The target is alpha-toxin Cn12, from the scorpion Centruroides noxius: RDGYPLASNGCKFGCSGLGENNPTCNHVCEKKAGSDYGYCYAWTCYCEHVAEGTVLWGDSGTGPCRS

The starting binder is an antibody Fv: VH: EVQLVESGGGLVQPGGSLRLSCAASGFTFSDHNMNWVRQAPGKGLEWVGEIKSKIYGYTTHYAESVKGRFTISRDDSKNSLYLQMNSLKTEDTAVYYCARIQKEKDSEGYYYYYFDPWGQGTTVTVSS VL: DIVMTQTPLSLSVTPGQPASISCKSSQSLTYGDLPADLNWVLQKPGQSPQRLIYEGSKRFSGVPDRFSGSGSGTDFTLKISRVEAEDVGVYYCMQNRYLPTFGQGTKLEIK

In silico complex, binder last:
């Protein structure tokens, strides 16, 4: 699966830089999604090859972002 | 038992080439990113480079000190990792370790990564 | 590359006394609510390196509780509350928030 991982507050991880290899998003994807590959899309981190069981934005039961 | 065994070390002249091998057993080699780490005599550990697993397209990354001279490859059918070293310099003299990247989830759901296991190392000496 | 700087580079400690090792990174190893990507590794004489601490402060299974890690951002500390003879070796901090880099190592000896 691919998608946006969620922080503990239910919000996506912010980032800067467009569509390029993004060290911040690779780090987010490694730590939250168990994935070595991510990029910044629309100022939020998107991960590919997400580990099984990882909760992504839009999944059932995900609450609203509470910043 | 998870094991990594390096081989192919030896004495080589500056400007020469050498190919190291790492034989893996006891785990699904194709699922893991693999790394080389070296240690010069009497010195600390230095990361050399990585090769990612098949799902990440076998992409490689290298330390600046070896970029352009060293090439990491793997053969998943043989459970083997390789390090091709070209244009060797005296400062490349070291014990070379292969290491597997492991990932585990902590109690709060975050993944953490570490090298485990390490091989026993193979010695490369670059000397005229 | 992220530069990891350890101090001191050498320690000589009387058995039973505490030891403290500092590790500083050239860039932050924390981001948002993510734990730090800071590991501590021990290389005992004549052995391959072995894991001690992950996420800056958490012990791997089998590591004695006299080892503790602390810190955040760019400053991290490894403490041994009571040094034992089996603790001799070289201690490295290592980051993998980016391409991995190690500190220079801190050699621990018993005096």
């Amino acid at each position: 699966r691919d998608g946006y991982p969620l922080a503990s507050n239910g919000c996506k991880f912010g980032c800067s830089g467009l569509g390029e290899n993004n060290p911040t998003c690779n780090h987010v994807c490694e730590k939250k999604a168990g994935s070595d590959y991510g990029y910044c899309y629309a100022w939020t981190c998107y991960c590919e090859h997400v580990a099984e069981g990882t909760v992504l934005w839009g999944d059932s039961g995900t609450g609203p972002c509470r910043s | 038992e998870v094991q990594l065994v390096e081989s192919g070390g030896g004495l080589v002249q500056p400007g020469g080439s050498l190919r190291l091998s790492c034989a893996a057993s006891g785990f699904t080699f194709s699922d893991h990113n693999m790394n080389w780490v070296r240690q010069a005599p009497g010195k600390g550990l230095e990361w050399v480079g990585e090769i990612k697993s098949k799902i990440y397209g076998y992409t490689t990354h290298y330390a600046e000190s070896v970029k352009g001279r060293f090439t990491i490859s793997r053969d998943d059918s043989k459970n083997s990792l390789y390090l091709q070293m070209n244009s060797l310099k005296t400062e490349d003299t070291a014990v070379y370790y292969c290491a597997r990247i492991q990932k585990e989830k902590d109690s709060e759901g975050y993944y953490y990564y570490y090298f485990d296991p390490w091989g026993q190392g193979t010695t490369v000496t670059v000397s005229s | 590359d992220i530069v990891m700087t350890q101090t001191p580079l050498s320690l000589s400690v009387t058995p039973g006394q505490p030891a403290s090792i500092s590790c500083k990174s050239s860039q932050s190893l924390t981001y948002g609510d993510l734990p730090a990507d800071l590991n501590w590794v021990l290389q005992k004489p004549g052995q391959s390196p072995q894991r001690l601490i992950y996420e800056g402060s958490k012990r791997f299974s089998g590591v004695p509780d006299r080892f503790s890690g602390s810190g955040s951002g760019t400053d991290f500390t490894l403490k041994i509350s009571r040094v034992e003879a089996e603790d001799v070796g070289v201690y490295y901090c290592m980051q993998n928030r980016y391409l991995p880099t190690f500190g220079q190592g801190t050699k621990l000896e018993i005096k």

The site centres on the toxin's helical stretch from P23 to A33, flanked by loops carrying S8, F13, G14, G34 and D36. Antibody residues are marked heavy or light, unmarked residues are the toxin's, and numbering runs sequentially along each chain. All structures and binding effects here come from computation, not experiment.

In trial 1, what do heavy K103S and light D33Y do? The lysine hydrogen-bonds to the G34 backbone, the aspartate to S8's side chain and backbone.

Prediction: The pair is expected to reduce affinity sharply. No reliable bound structure emerges, so blaming lost hydrogen bonds is only a guess.

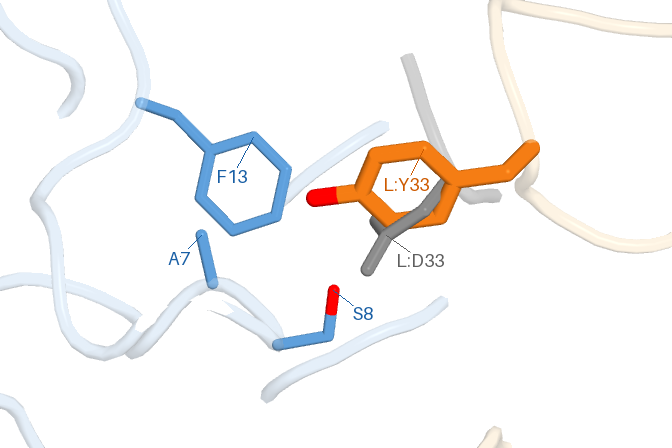
Light D33Y beside A7, S8 and F13, with the old side chain gray, the new one orange and toxin residues blue. Each close-up shows one of several predicted models, with close polar atoms joined by dashes; the discussion ignores those that don't recur across predictions.

How does trial 2 fare with heavy Y56N and Y111W plus light Y31T and P35Q? The old residues touch, respectively, D36, Y37 and H49; K31 through G34; G14, T24 and V28; and K31.

Prediction: Expected affinity barely moves, so the starting design stays. Heavy W111 keeps both backbone bonds to K31, heavy N56 bonds to D36, and light T31 switches to H27, perhaps offsetting the lost packing.

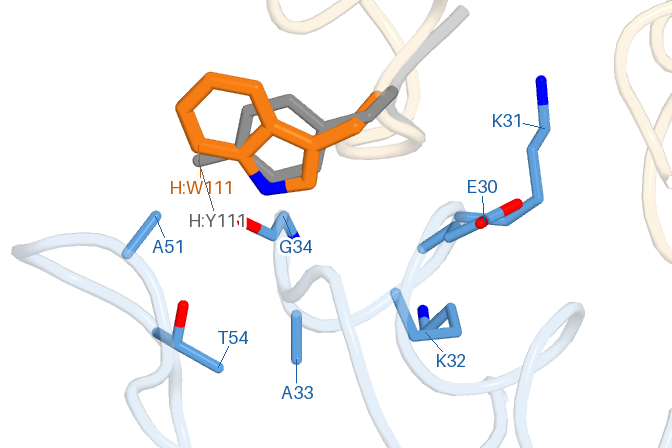
Heavy Y111W beside E30 through G34 and A51.

What about light G32Y and L34M in trial 3? The glycine has no steady contact, while the leucine rests against F13, V28, K31 and K32.

Prediction: A slight enhancement of affinity is expected, making this the best design so far. Light Y32 meets F13 and bonds to the G14 backbone, though light Y31 loses its own bond there. Light M34 keeps most of leucine's contacts. The added aromatic packing may explain the gain.

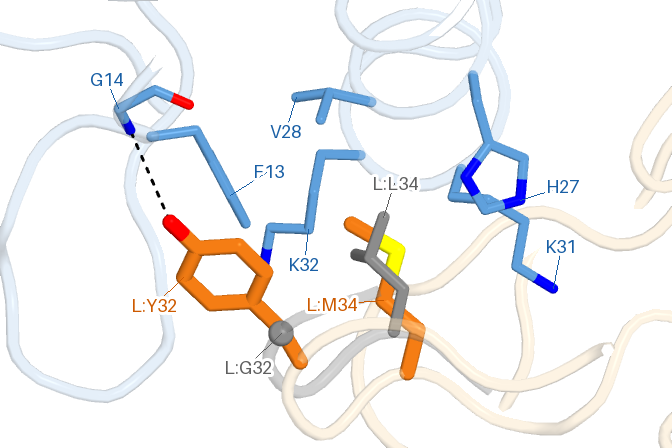
Light L34M and G32Y near F13, G14, V28 and K31.

What follows from trial 4's heavy I55P, Q102E and K103R with light N96D? The isoleucine touches H49 and the lysine bonds to G34; the others lack steady contacts.

Prediction: The set is predicted to be advantageous and is carried forward. The new residues hardly touch the toxin, but heavy K52 moves its salt bridge from D36 to E30, and light Y31 regains G14. The benefit may therefore be indirect.

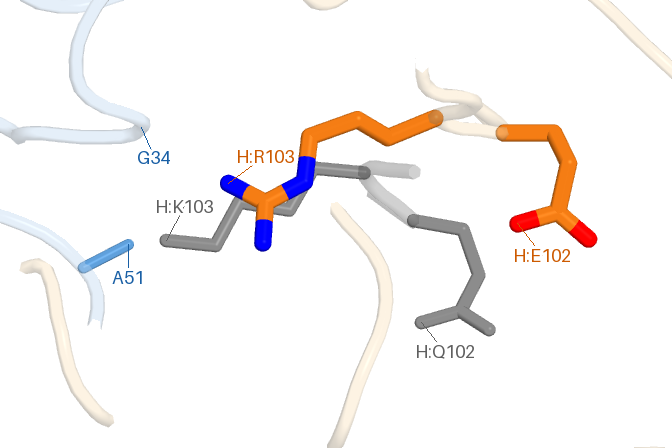
Heavy K103R and Q102E with G34 and A51.

Trial 5 makes heavy Y113K and light D37H. The tyrosine lies against E30 and bonds to its backbone; the aspartate bonds to H27 and pairs with K31. What happens?

Prediction: These mutations are expected to reduce affinity. Heavy K113 forms salt bridges with E30 and D36, but these apparently cannot make up for losing both the ring and light D37's charge pairing.

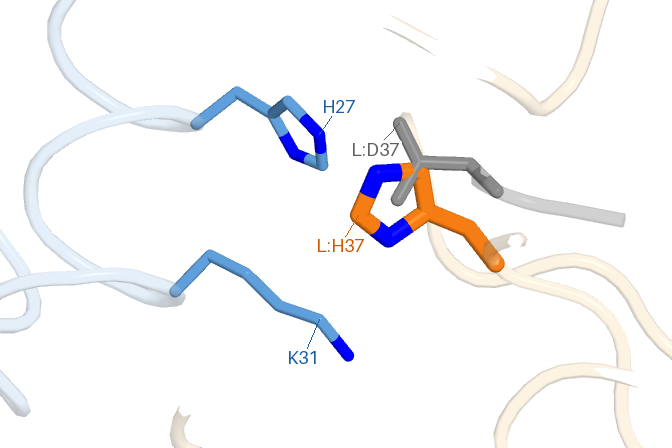
Light D37H beside H27 and K31.

In trial 6, how do heavy Y56T, Y110L and Y113H combine with light D33T? The tyrosines cover D36, F13 and E30 through K32, and the aspartate holds A7 and S8.

Prediction: The combination is predicted to be severely damaging. No dependable complex is modelled, though removing three tyrosines plausibly strips away too much packing.

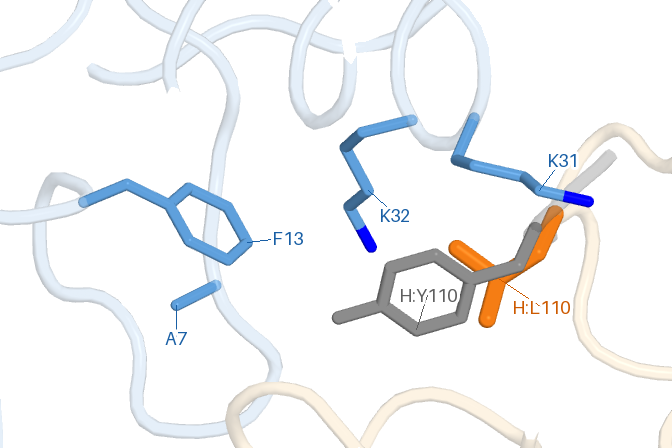
Heavy Y110L near A7, F13, K31 and K32.

What do heavy Y56R and K105L bring in trial 7? The tyrosine leans on D36, and the lysine has no steady partner.

Prediction: They are expected to enhance affinity, and both join the best design so far. Heavy R56 forms a salt bridge with D36 and bonds to the G34 backbone. Since heavy L105 makes no steady contact, matching the acidic D36 with a positive charge is the likelier explanation, though neither mutation is tested alone.

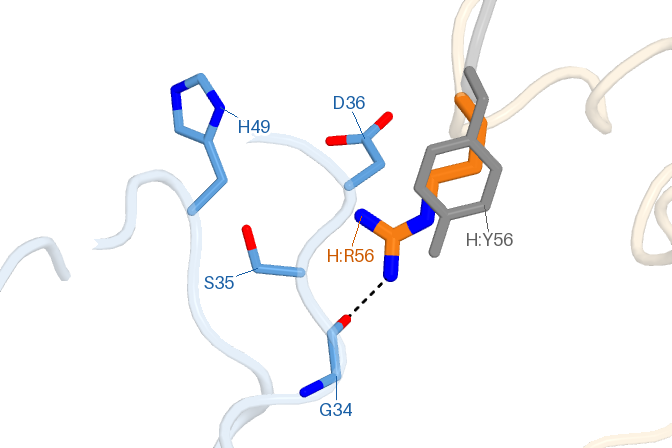
Heavy Y56R beside G34, S35, D36 and H49.

Where does trial 8 land with heavy E108G and Y110F plus light Y32F and R97L? The glutamate grazes K32, and heavy Y110 touches F13, K31 and K32. Light Y32 holds F13 and G14, and the arginine bonds to T24 and H27.

Prediction: A large reduction in affinity is expected. Heavy F110 retains only K32, light F32 lacks the hydroxyl that bonded to G14, and light L97 loses T24. These polar groups may help seat the loops.

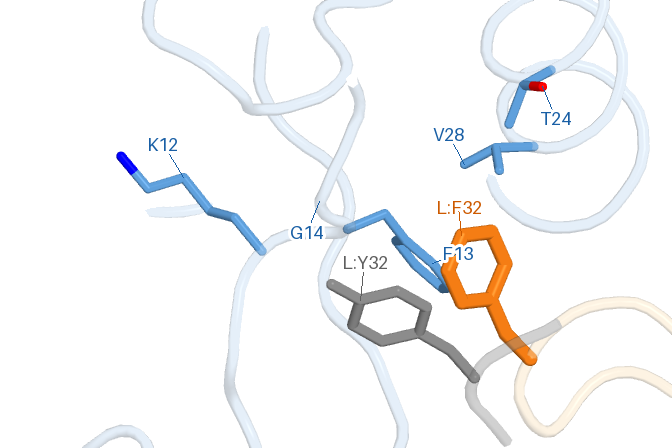
Light Y32F among F13, G14, T24 and V28.

Neither residue changed in trial 9 steadily contacts the toxin, so what do heavy H32Y and light T30V do?

Prediction: They are predicted to be strongly damaging. Neither new side chain engages the toxin. Heavy K52 loses E30 and light Y31 loses G14, but the contacts do not reveal why.

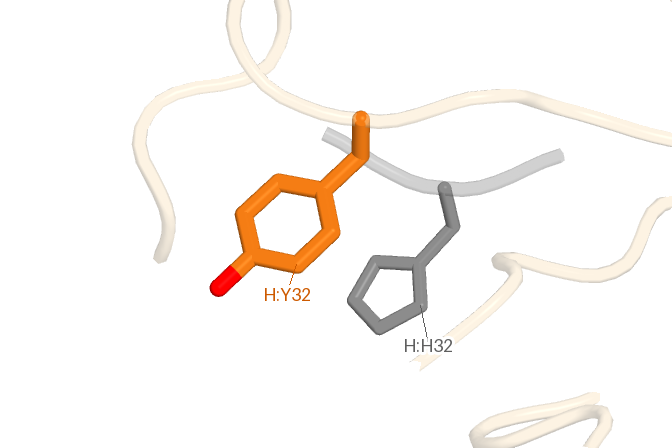
Heavy H32Y, with no toxin residue close enough to draw.

What if trial 10 pairs heavy H32Y with heavy E108R, replacing the glutamate that brushes K32?

Prediction: This pair is predicted to be tolerated, without a gain, and is not kept. Heavy R108 bonds to K32 through its backbone, while light E55 loses its salt bridge to K31, possibly an even trade.

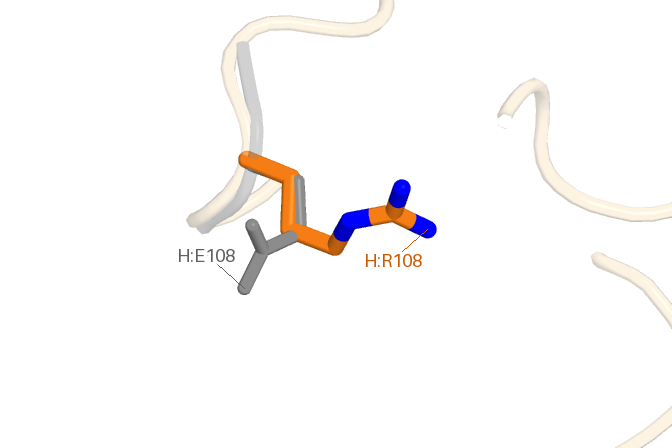
Heavy E108R, with no toxin residue near enough to show.

In trial 11, what comes of light M34L and R97N? The methionine touches F13, V28 and K31, while the arginine bonds to T24 and lies along H27.

Prediction: Affinity is expected to fall. Light L34 misses K31, and light N97 keeps only its backbone bond to H27. Both side chains may be too short.

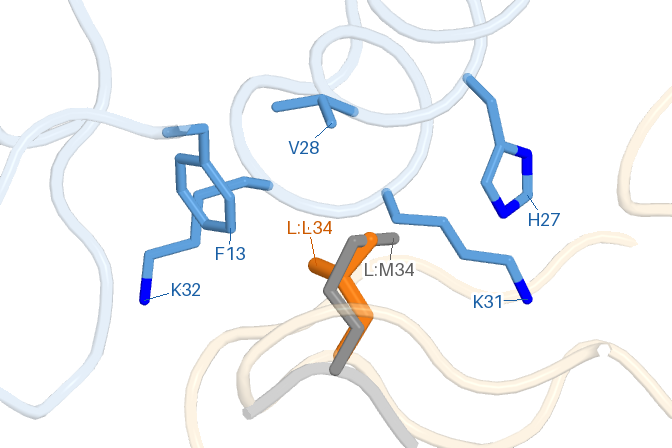
Light M34L near F13, V28 and K31.

How does trial 12 turn out with heavy Y112Q and Y113H plus light Y32H and M34W? The heavy tyrosines graze K31 and hold E30, respectively; the light pair covers F13, G14, V28 and K31.

Prediction: The set is expected to reduce affinity greatly. Light W34 reaches more of the helix, but both histidines largely let go, suggesting that smaller rings cannot stand in for these tyrosines.

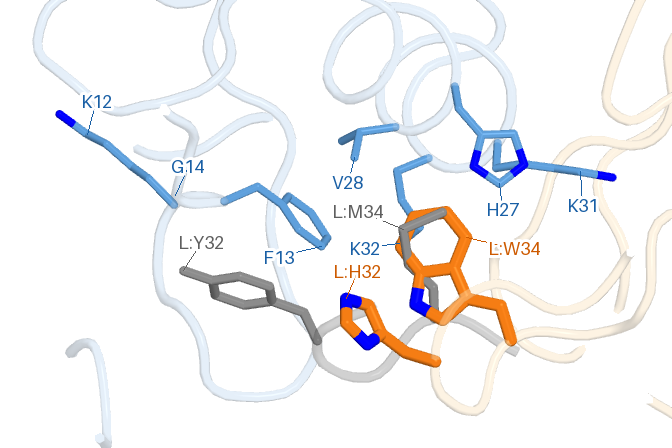
Light M34W and Y32H around F13, G14, V28 and K31.

What is the effect of trial 13's heavy Y110W and light D33I? The tyrosine meets F13, K31 and K32, and the aspartate touches A7 and bonds to S8.

Prediction: Together they are predicted to be damaging. Tryptophan preserves the tyrosine's contacts, whereas isoleucine, with no side-chain hydrogen bonding, leaves the S8 loop. That is the more plausible cost.

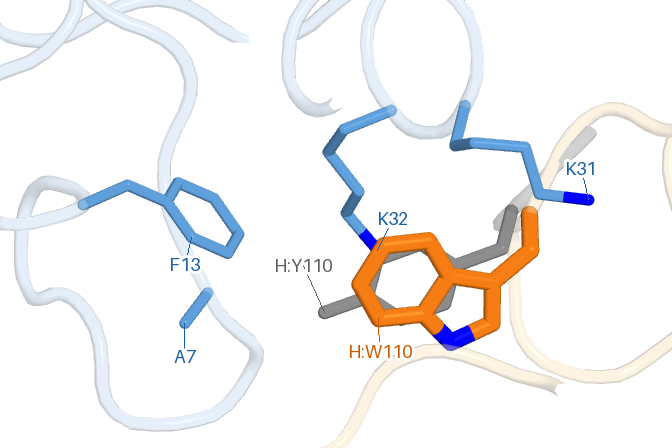
Heavy Y110W beside A7, F13, K31 and K32.

Trial 14 combines heavy R56Q and R103Q with light Y31F and M34Y. Both arginines bond to G34, and heavy R56 also pairs with D36; the light residues cover F13, G14, T24, V28 and K31. What results?

Prediction: Expected affinity drops steeply. Heavy Q103 keeps G34, but the D36 salt bridge goes, as do light position 31's bond to G14 and both light residues' hold on V28. The bulkier light Y34 may unseat its loop.

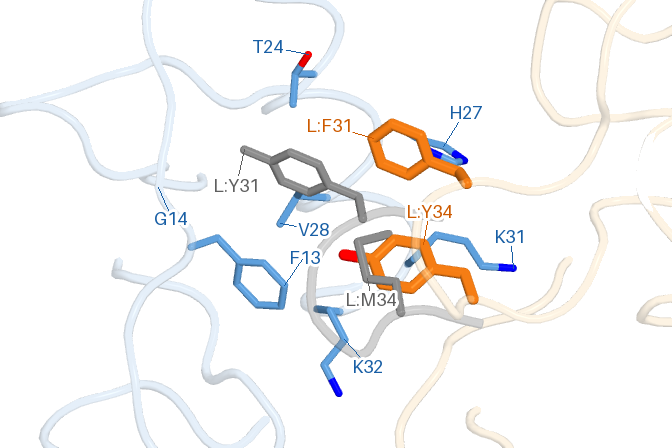
Light M34Y and Y31F near F13, G14, T24 and V28.

What do heavy Y111N and light R97H do in trial 15? The tyrosine spans K31, A33 and G34, and the arginine engages T24 and H27.

Prediction: They are predicted to be highly damaging. Each new side chain makes a hydrogen bond, to K31 and H27 respectively, but the lost A33 and G34 packing and T24 bond probably matter more.

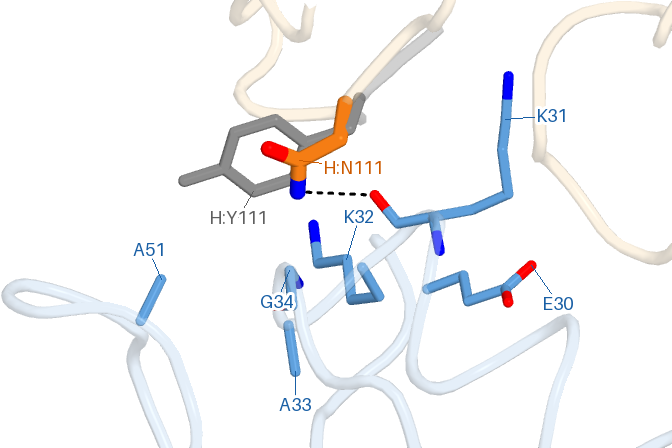
Heavy Y111N beside K31, A33 and G34.

How about heavy D106T and E108R with light T30V and K58N in trial 16? Apart from the glutamate brushing K32, none of the old residues steadily meets the toxin.

Prediction: These are expected to enhance affinity, giving a new best design so far. The mutated residues remain peripheral, but heavy G109 and light D96 gain backbone bonds to K32 and H27, and heavy Y113 reaches K31, although other K31 contacts go. The loops may settle better; no single mutation can be credited.

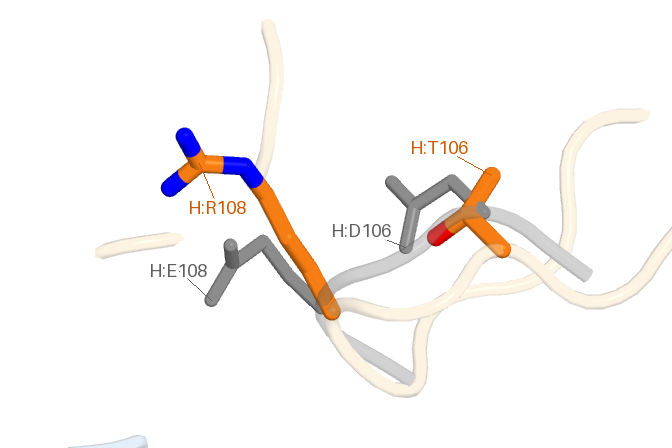
Heavy E108R and D106T, with no toxin residue within drawing range.

In trial 17, what follows from heavy R56N with light Y31F, Y32F and R97L? Heavy R56 contacts G34, D36 and H49, both tyrosines bond to G14, and light R97 holds T24 and H27.

Prediction: The set is expected to reduce affinity substantially. The phenylalanines still pack but cannot bond to G14, light L97 drops T24, and heavy N56 retains only D36. The lost hydrogen bonds are a likely cause.

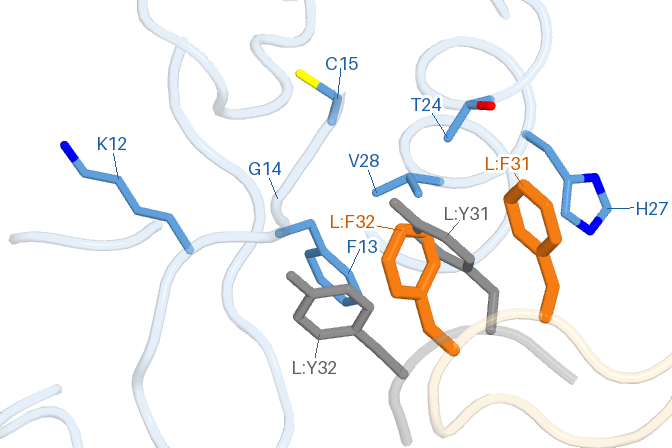
Light Y32F and Y31F among F13, G14, T24 and V28.

What happens in trial 18 with heavy G109D and light Y32E, D96N and R97Q? The old residues contact, in order, K32; F13 and G14; H27 and K31; and T24 and H27.

Prediction: The combination is predicted to be very damaging. Heavy D109 keeps its backbone bond, but the light mutations give up hydrogen bonds to G14 and T24 and a salt bridge to K31, probably loosening that chain's grip.

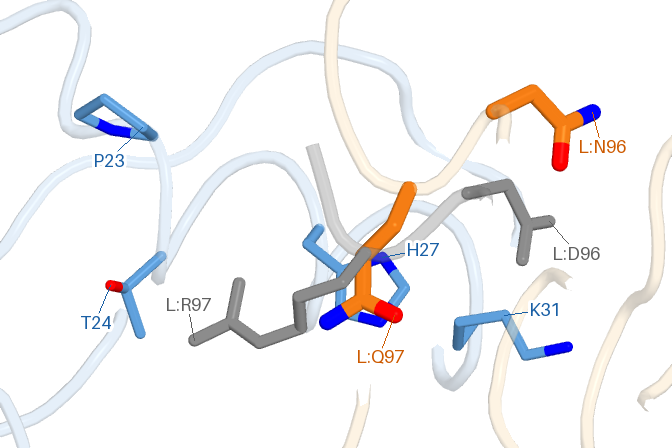
Light R97Q and D96N near P23, T24, H27 and K31.

What does trial 19 show with only heavy R56N and light Y31F? The arginine contacts G34, D36 and H49; the tyrosine, G14, T24 and V28.

Prediction: The pair is predicted to be tolerated, with little change, and is not kept. Heavy N56 stays against D36, and light F31 touches F13, T24 and V28. This points to light Y32F and R97L, separately or together, as the source of trial 17's drop.

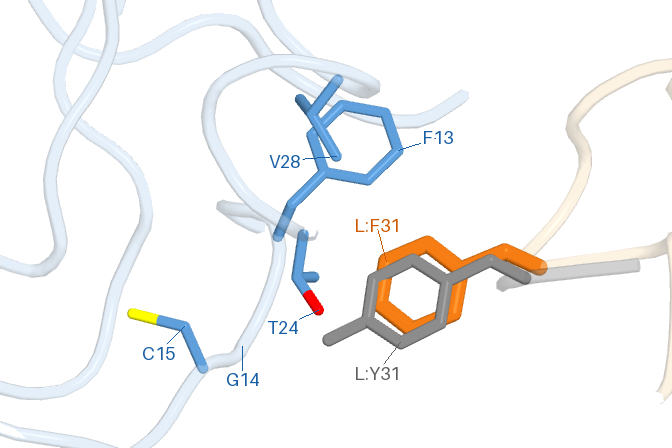
Light Y31F beside F13, G14, T24 and V28.

The overall best comes from trial 16 and is predicted to bind far better than the start, with moderate confidence in its modelled interface. It carries heavy I55P, Y56R, Q102E, K103R, K105L, D106T and E108R, and light T30V, G32Y, L34M, K58N and N96D.

Its sequence is: VH: EVQLVESGGGLVQPGGSLRLSCAASGFTFSDHNMNWVRQAPGKGLEWVGEIKSKPRGYTTHYAESVKGRFTISRDDSKNSLYLQMNSLKTEDTAVYYCARIERELTSRGYYYYYFDPWGQGTTVTVSS VL: DIVMTQTPLSLSVTPGQPASISCKSSQSLVYYDMPADLNWVLQKPGQSPQRLIYEGSNRFSGVPDRFSGSGSGTDFTLKISRVEAEDVGVYYCMQDRYLPTFGQGTKLEIK

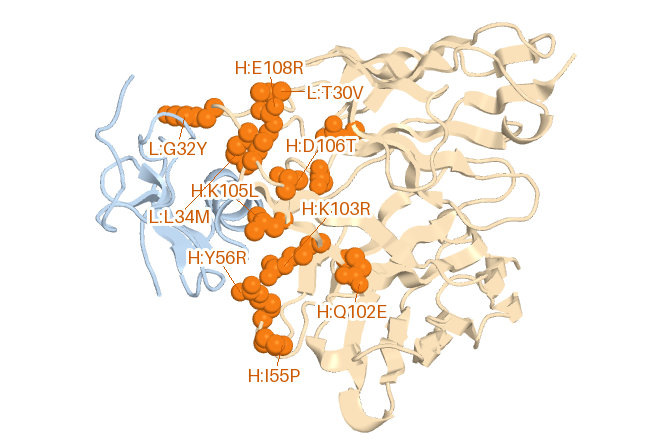
The final complex, with the toxin pale blue, the antibody pale orange and side chains that differ from the start as orange spheres.

For Cn12, the predictions favor aromatic packing framed by specific polar contacts. Heavy Y110, Y111 and Y113 cover the E30 to G34 stretch, with tryptophan apparently acceptable at heavy 111. Acidic light D37 and D96 meet K31, heavy K52 pairs with E30, and light R97 has the reach to bond to T24. On the toxin's loops, the favored choices are tyrosine at light 32 for F13 and G14, aspartate at light 33 for S8, and flexible methionine at light 34 between F13 and the helix. Arginine suits heavy 56 near D36, though that position and light 31 allow alternatives.

Mutations always came in groups, so these preferences are inferences. They argue against shrinking the central tyrosines, replacing light Y32, D33 or R97, or giving up broad packing for an extra hydrogen bond or salt bridge.